Client: The target is an integrase from Bacillales: MRATMTESQIVALIESTIRDVNMNVELKLERTGVNMMYDFIKNEVIVDIDRVQKACNELPEPMALETYLRILTIHELGHAMDRKALLESLDRTKEVITLKKQAAAEKRPTDLPFMKMIIEEHESDIVFEETAWANAGILNSFLGIVDGDSFEKVKSHSLETYRKLYEGDLAIYQALQEETLLV

The starting binder is: DSDLWQWLLRKARRFLRLFGDDDDEAEFNKFIDDNSPDEIFARLASGDDDDDDDSGKFVSILRLFLDDGTYYL

The two are predicted to dock like this:
């Protein structure tokens, strides 16, 4: 039997968290299918009101929705602190997507240079996420937004997904390296 | 798994942000509302996205970020 929050209560909580951090970032509501996101082009935090509540209930350990919302919010503000690096990554991001589209259209077999590109993309994604969580940790250390145990649980859960996907493709890359050496 | 699904959506939305237009993002929102994650993952696993008309472009975009289906193993 957990307390529920209305849409207006969720919005007010996220906006109060952004105000407490004193960051010039707008909040947008959108049915993205993703709990919360930072749009570094528009400089907006985007929340999916329904999805974020479901995501809170999917955590391995129970957490109050208010605590979860505050943690996610400062995480997205952690990305906002890193906005310059996100914007500087645009040219490389477009290049990687273009190369993936070309490989798919030509039905090219995956080779060592292509897998190296995939691994570098994973490493970049993980660096951006680790940076955002480090920034969020700094914000929380100064402002006391949430308790440290809850913060670390959400951080660890979030990073696990990125790391699992990286490790899966790294194994493929390493297997391909071994095959190339035997030829 | 809902964490992988959200990760995949984040990647696809960045693609649409950089290469699509405003109509594409709204169409994508409708696509994910109209289809369950399980249905979409089944289409991703099949590897056959040439037969679908209206939603096949979004399946193709999603597949760009799931190399060789390693996730499905």
């Amino acid at each position: 039997m957990r307390a529920t929050m209305t849409e207006s209560q969720i919005v007010a909580l996220i906006e109060s968290t952004i105000r407490d951090v004193n960051m010039n970032v707008e909040l947008k509501l959108e049915r993205t299918g993703v709990n919360m996101m930072y749009d570094f082009i528009k400089n907006e935090v985007i929340v999916d009101i329904d999805r974020v509540q479901k995501a809170c209930n999917e955590l391995p350990e129970p957490m109050a929705l208010e605590t979860y919302l505050r943690i996610l919010t400062i995480h997205e503000l952690g990305h906002a602190m890193d906005r310059k690096a996100l914007l500087e990554s645009l040219d490389r991001t477009k290049e990687v997507i273009t190369l993936k589209k070309q490989a798919a259209a030509e039905k090219r077999p995956t080779d060592l240079p292509f897998m190296k590109m995939i691994i570098e993309e994973h490493e970049s994604d993980i660096v951006f996420e680790e940076t955002a969580w480090a920034n969020a940790g700094i914000l929380n250390s100064f402002l006391g937004i949430v308790d440290g145990d809850s913060f670390e649980k959400v951080k660890s859960h979030s990073l696990e997904t990125y790391r699992k996907l990286y490790e899966g493709d790294l194994a493929i890359y390493q297997a391909l390296q071994e095959e190339t050496l035997l030829v | 798994d809902s964490d992988l699904w959200q990760w995949l959506l984040r990647k696809a939305r960045r693609f649409l942000r950089l290469f699509g237009d405003d109509d594409d993002e709204a169409e994508f929102n409708k696509f994910i509302d109209d289809n369950s994650p399980d249905e979409i993952f089944a289409r991703l696993a099949s590897g056959d996205d040439d037969d679908d008309d209206d939603s096949g472009k979004f399946v193709s975009i999603l597949r760009l970020f799931l190399d060789d289906g390693t996730y499905y193993l």

Consultant: All structures and binding effects here are model predictions, not experimental findings.

Client: The first candidate has asparagine in place of the binder's Asp3, tyrosine in place of Lys11 and isoleucine in place of Leu64. On the target, Asp3 touches His157 and Thr161, Lys11 salt-bridges Glu121 and Asp125, and Leu64 meets Lys100 and Lys101. Does it bind more or less avidly?

Consultant: Far less avidly, by prediction, with no credible pose. Losing the salt bridges may contribute.

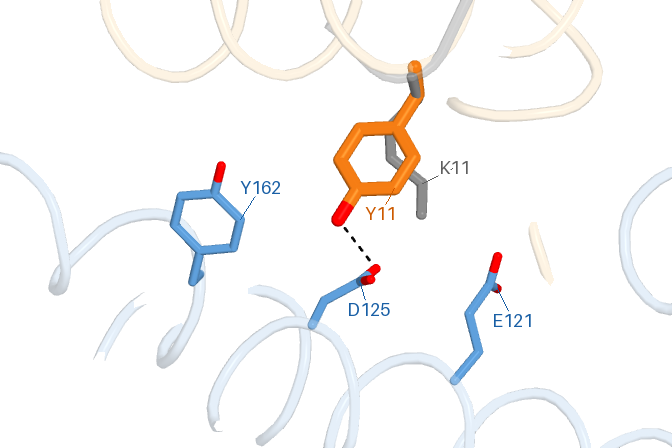
Tyrosine (orange) in place of Lys11 (gray), with target Glu121, Asp125 and Tyr162 (blue). Only one of the repeated predictions is pictured each time, with dashes for its possible hydrogen bonds; the description keeps to bonds found in a majority of the models.

Client: Next come methionine in place of Trp7, tyrosine in place of Phe19 and valine in place of Asn29. The originals contact the target's Tyr162 and Leu165, Lys94 and Ile97, and Glu30, respectively. A downgrade?

Consultant: Yes, a large predicted downgrade, without a reliable pose. Methionine may cover less surface than tryptophan, but no replacement is isolated.

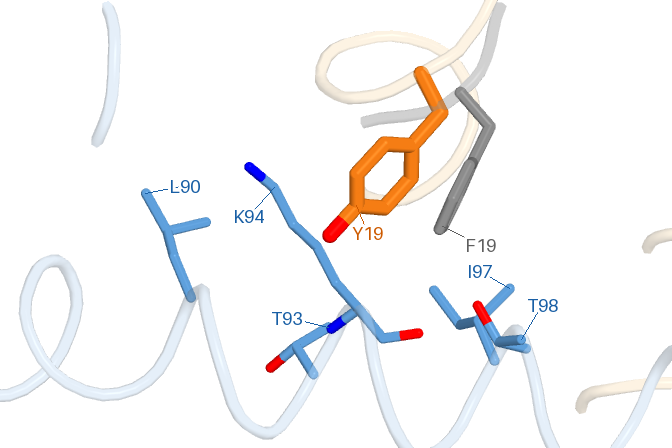
Tyrosine in place of Phe19, near target Lys94 and Ile97.

Client: Take tyrosine in place of Leu9, tyrosine in place of Phe15 and asparagine in place of Leu64. Leu9 rests against the target's Gly33 and Val34, Phe15 against Ile97 and Lys101, Leu64 against Lys100 and Lys101. Better binding?

Consultant: No, predicted binding is much worse, and no trustworthy pose shows why.

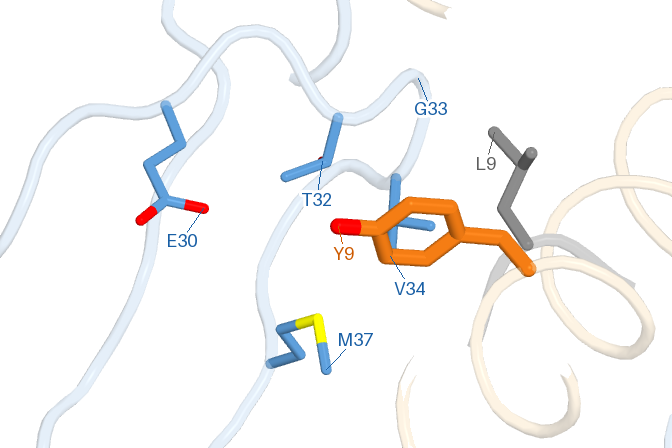
Tyrosine in place of Leu9, near target Gly33 and Val34.

Client: Consider glutamine in place of Asp33, proline in place of Asp67 and serine in place of Gly69. Asp33 pairs with the target's Arg31, Asp67 lies by Ile118 and Asp169, and Gly69 lacks steady contact. Does this retain, exceed or fall short of the starting binding?

Consultant: It exceeds it in the model and becomes the parent sequence. Gln33 hydrogen-bonds to Arg31's backbone, Pro67 meets target Leu165, and Ser69 touches Gly168. The backbone at binder positions 68 and 69 now hydrogen-bonds to Asp169, so removing a negative charge nearby plausibly helps.

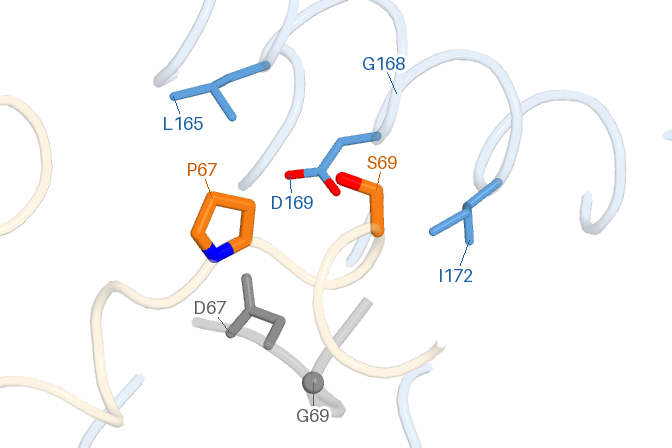
Serine in place of Gly69 and proline in place of Asp67, old binder overlaid, near target Leu165 and Asp169.

Client: Now glutamate in place of Arg17, leucine in place of Phe19 and phenylalanine in place of Tyr72. Arg17 pairs with the target's Asp39 beside Ile41 and Lys42, Phe19 touches Lys94 and Ile97, and Tyr72 has no steady partner. Stronger or weaker?

Consultant: Neither, about on par in the prediction, so the parent stays. Leu19 keeps Ile97. Glu17 faces Asp39's like charge, perhaps offset by ending arginine's repulsion with Lys42.

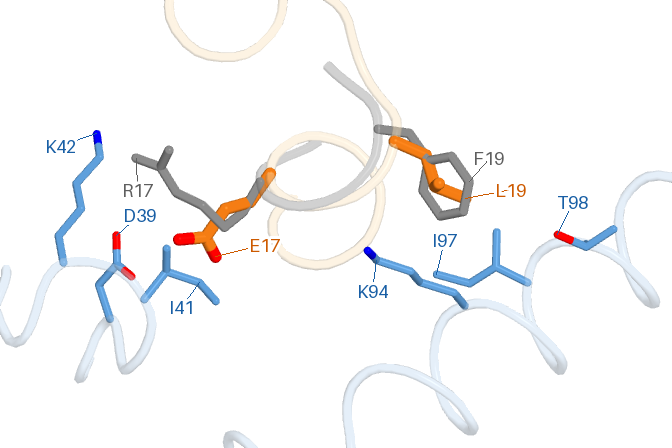
Glutamate in place of Arg17 and leucine in place of Phe19, near target Asp39 and Ile97.

Client: Try asparagine in place of Asp3, lysine in place of Arg14 and glycine in place of Asp22. Asp3 hydrogen-bonds to the target's His157, Arg14 grazes Phe40, and Asp22 pairs with Lys42. Does it bind less well?

Consultant: No, about as well, as modelled. Lys14 settles against target Phe40 and Thr93. The His157 and Lys42 links disappear, suggesting neither is essential.

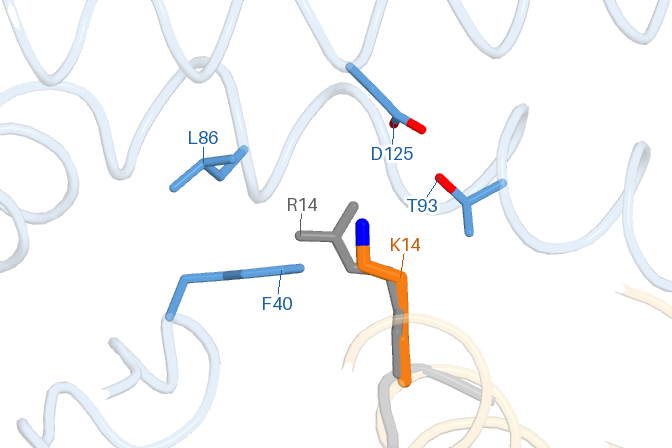
Lysine in place of Arg14, near target Phe40 and Thr93.

Client: What about methionine in place of Arg10, lysine in place of Arg14 and isoleucine in place of Leu18? Arg10 hydrogen-bonds to the target's Asn35 and Met36, Arg14 skims Phe40, and Leu18 touches Leu90, Thr93 and Lys94. More or less avid?

Consultant: Equally avid, by prediction. Ile18 keeps its partners and Lys14 meets Phe40. Met10 lies against target Val34 and Met37, so nonpolar contact may offset the lost hydrogen bonds.

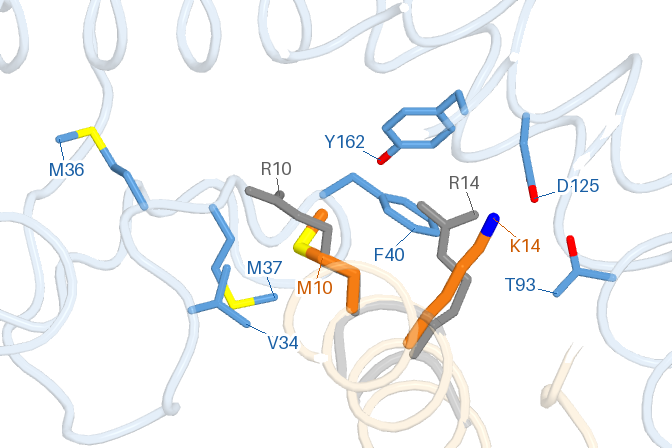
Methionine in place of Arg10 and lysine in place of Arg14, near target Met37 and Phe40.

Client: Suppose threonine in place of Leu4, isoleucine in place of Arg13 and methionine in place of Arg14. The originals touch the target's Leu165, Thr32 and Met37, and, lightly, Phe40. A step down?

Consultant: No, essentially a lateral move in the model. Those partners all remain, so the arginines' hydrocarbon stems may matter more than their charges.

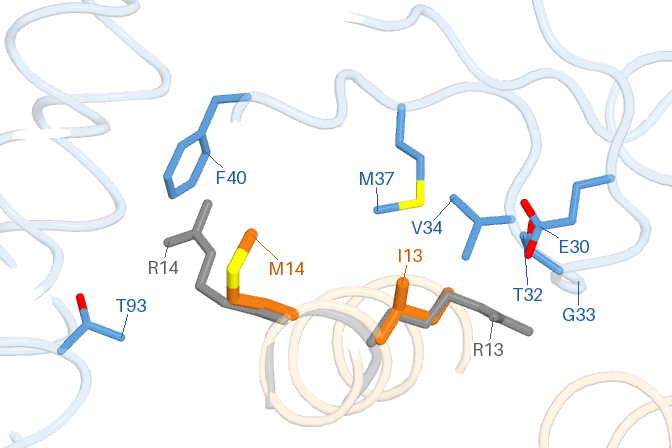
Isoleucine in place of Arg13 and methionine in place of Arg14, near target Met37 and Phe40.

Client: Next, glutamine in place of Ser2, threonine in place of Asp3 and leucine in place of Asn29. The originals hydrogen-bond to the target's Glu58, His157 and Glu30, respectively. Does binding improve?

Consultant: No, predicted binding drops sharply. All three bonds vanish, and Gln2 bonds to target Arg51, which loses the binder's Gln6. Leu29 touches Glu30 but cannot donate a side-chain hydrogen bond, a possible cost.

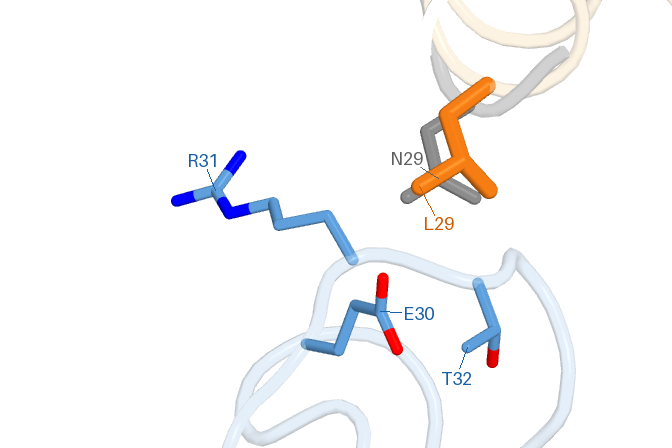
Leucine in place of Asn29, near target Glu30 and Arg31.

Client: Take glutamate in place of Asp3, histidine in place of Lys11 and tyrosine in place of Arg13. Their present target partners are His157 and Thr161, Glu121 and Asp125, and Thr32 and Met37. Is the parent's binding retained?

Consultant: Retained, by prediction. Glu3 and Tyr13 keep those neighbors. His11 hydrogen-bonds to Asp125, which also gains a salt bridge from the binder's Arg14, possibly compensating for lysine.

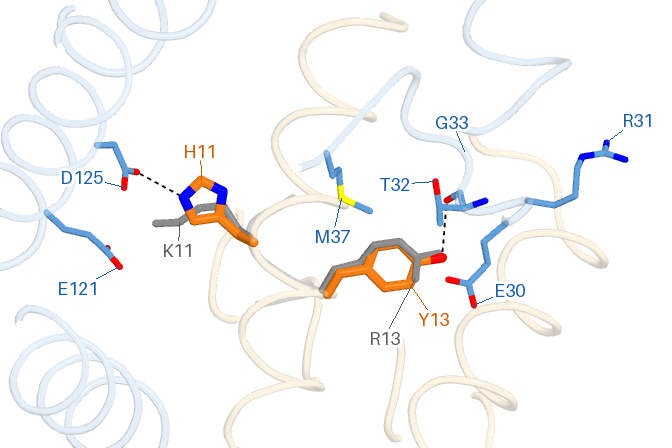
Tyrosine in place of Arg13 and histidine in place of Lys11, near target Thr32 and Asp125.

Client: Now tyrosine in place of Phe15, glutamate in place of Arg17 and isoleucine in place of Glu25. Phe15 touches the target's Ile97 and Lys101, Arg17 pairs with Asp39, and Glu25 sits near Glu30. Stronger or weaker?

Consultant: Stronger, as computed, making this the parent sequence. Tyr15 adds a hydrogen bond to Lys101. Ile25 removes a repulsion with Glu30, which now pairs with the binder's Arg13. Either could help, while Glu17 still faces Asp39. Tyr15 also appears in the third candidate, so it probably doesn't explain that loss alone.

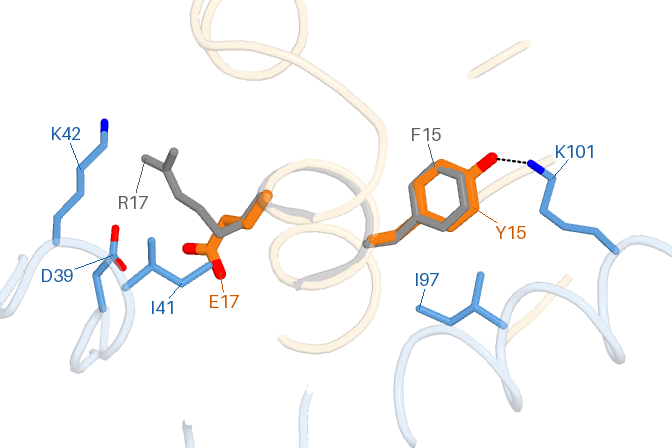
Glutamate in place of Arg17 and tyrosine in place of Phe15, near target Asp39 and Lys101.

Client: Consider asparagine in place of Lys11, tryptophan in place of Asp48 and tyrosine in place of Leu64. Lys11 bridges the target's Glu121 and Asp125, Asp48 lacks steady contact, and Leu64 meets Lys100 and Lys101. Does it bind less well?

Consultant: Yes, less well in the model, and the parent stands. Tyr64 trades Lys100 for Ala104, and Trp48 finds no partner. Asn11, short and neutral, loses both acids, a plausible cause.

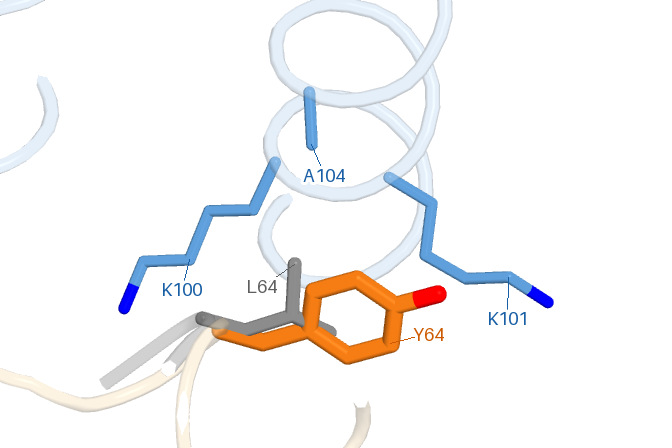
Tyrosine in place of Leu64, near target Lys100, Lys101 and Ala104.

Client: Try glutamine in place of Ser2, glycine in place of Asp3 and isoleucine in place of Asp68. Ser2 hydrogen-bonds to the target's Glu58, Asp3 to His157, and Asp68's backbone to Asp169. More or less avid?

Consultant: Equally avid, by prediction. Ile68 keeps the backbone bond and adds target Met115 and Ile172, perhaps balancing the two lost hydrogen bonds. Tolerance here shifts suspicion for the ninth candidate toward Leu29.

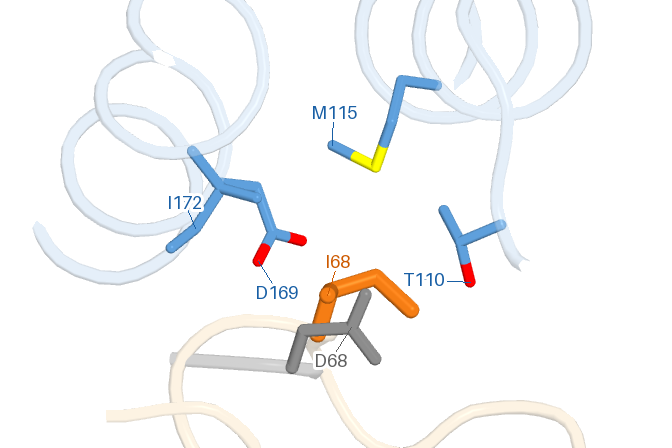
Isoleucine in place of Asp68, near target Met115 and Ile172.

Client: Then valine in place of Ile32, isoleucine in place of Asp68 and glutamate in place of Thr70. Ile32 brushes the target's Thr32, Asp68 bonds to Asp169, and Thr70 grazes Leu165. A downgrade?

Consultant: No, a predicted lateral move. Val32 and Glu70 remain peripheral. Ile68 again reaches Met115 and Ile172, and the contacts don't explain why nothing is gained.

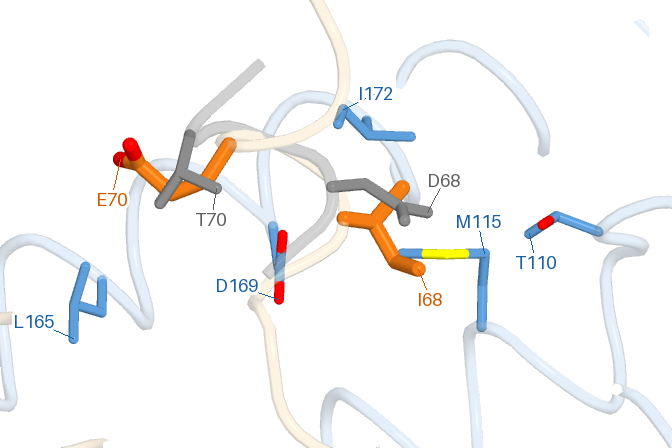
Isoleucine in place of Asp68 and glutamate in place of Thr70, near target Leu165 and Ile172.

Client: Take methionine in place of Asp22, aspartate in place of Asn29 and asparagine in place of Asp48. Asp22 pairs with the target's Lys42, Asn29 hydrogen-bonds to Glu30, and Asp48 has no steady partner. Better binding?

Consultant: No, predicted binding is worse. Met22 gives up a salt bridge that seemed dispensable earlier, and Asn48 stays unengaged. Asp29's negative charge beside Glu30 is the likelier cause.

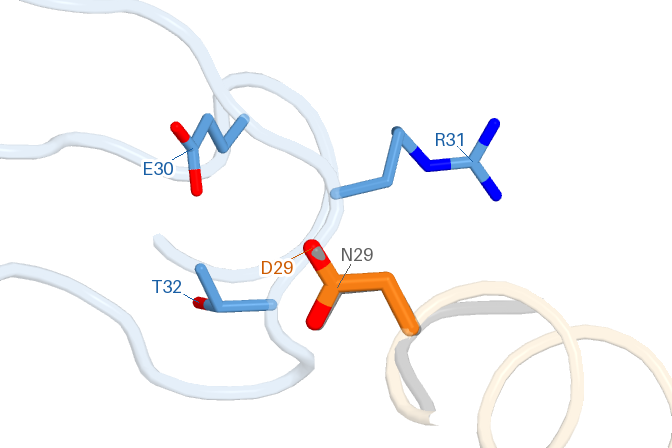
Aspartate in place of Asn29, near target Glu30 and Arg31.

Client: Which design is best overall?

Consultant: The eleventh candidate, which includes the fourth's replacements and is predicted to outbind the start: DSDLWQWLLRKARRYLELFGDDDDIAEFNKFIQDNSPDEIFARLASGDDDDDDDSGKFVSILRLFLPDSTYYL

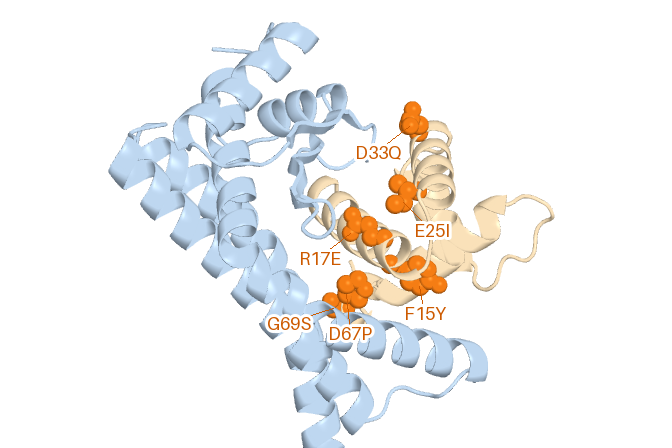
The final complex, with target pale blue, binder pale orange and changed side chains as orange spheres.

Client: What does this target want?

Consultant: The predictions favor a first helix with nonpolar or aromatic side chains at binder positions 7, 9, 15, 18 and 19, covering the target's Tyr162, Val34, Ile97 and Leu90. They favor lysine or histidine at binder position 11 for target Asp125, asparagine at 29 for Glu30, and backbone hydrogen bonds from 68 and 69 to Asp169. Keep the binder's Leu64, and avoid acids at 25, 29 and 67, which face target acids. Since replacements always come in groups, each preference remains an inference.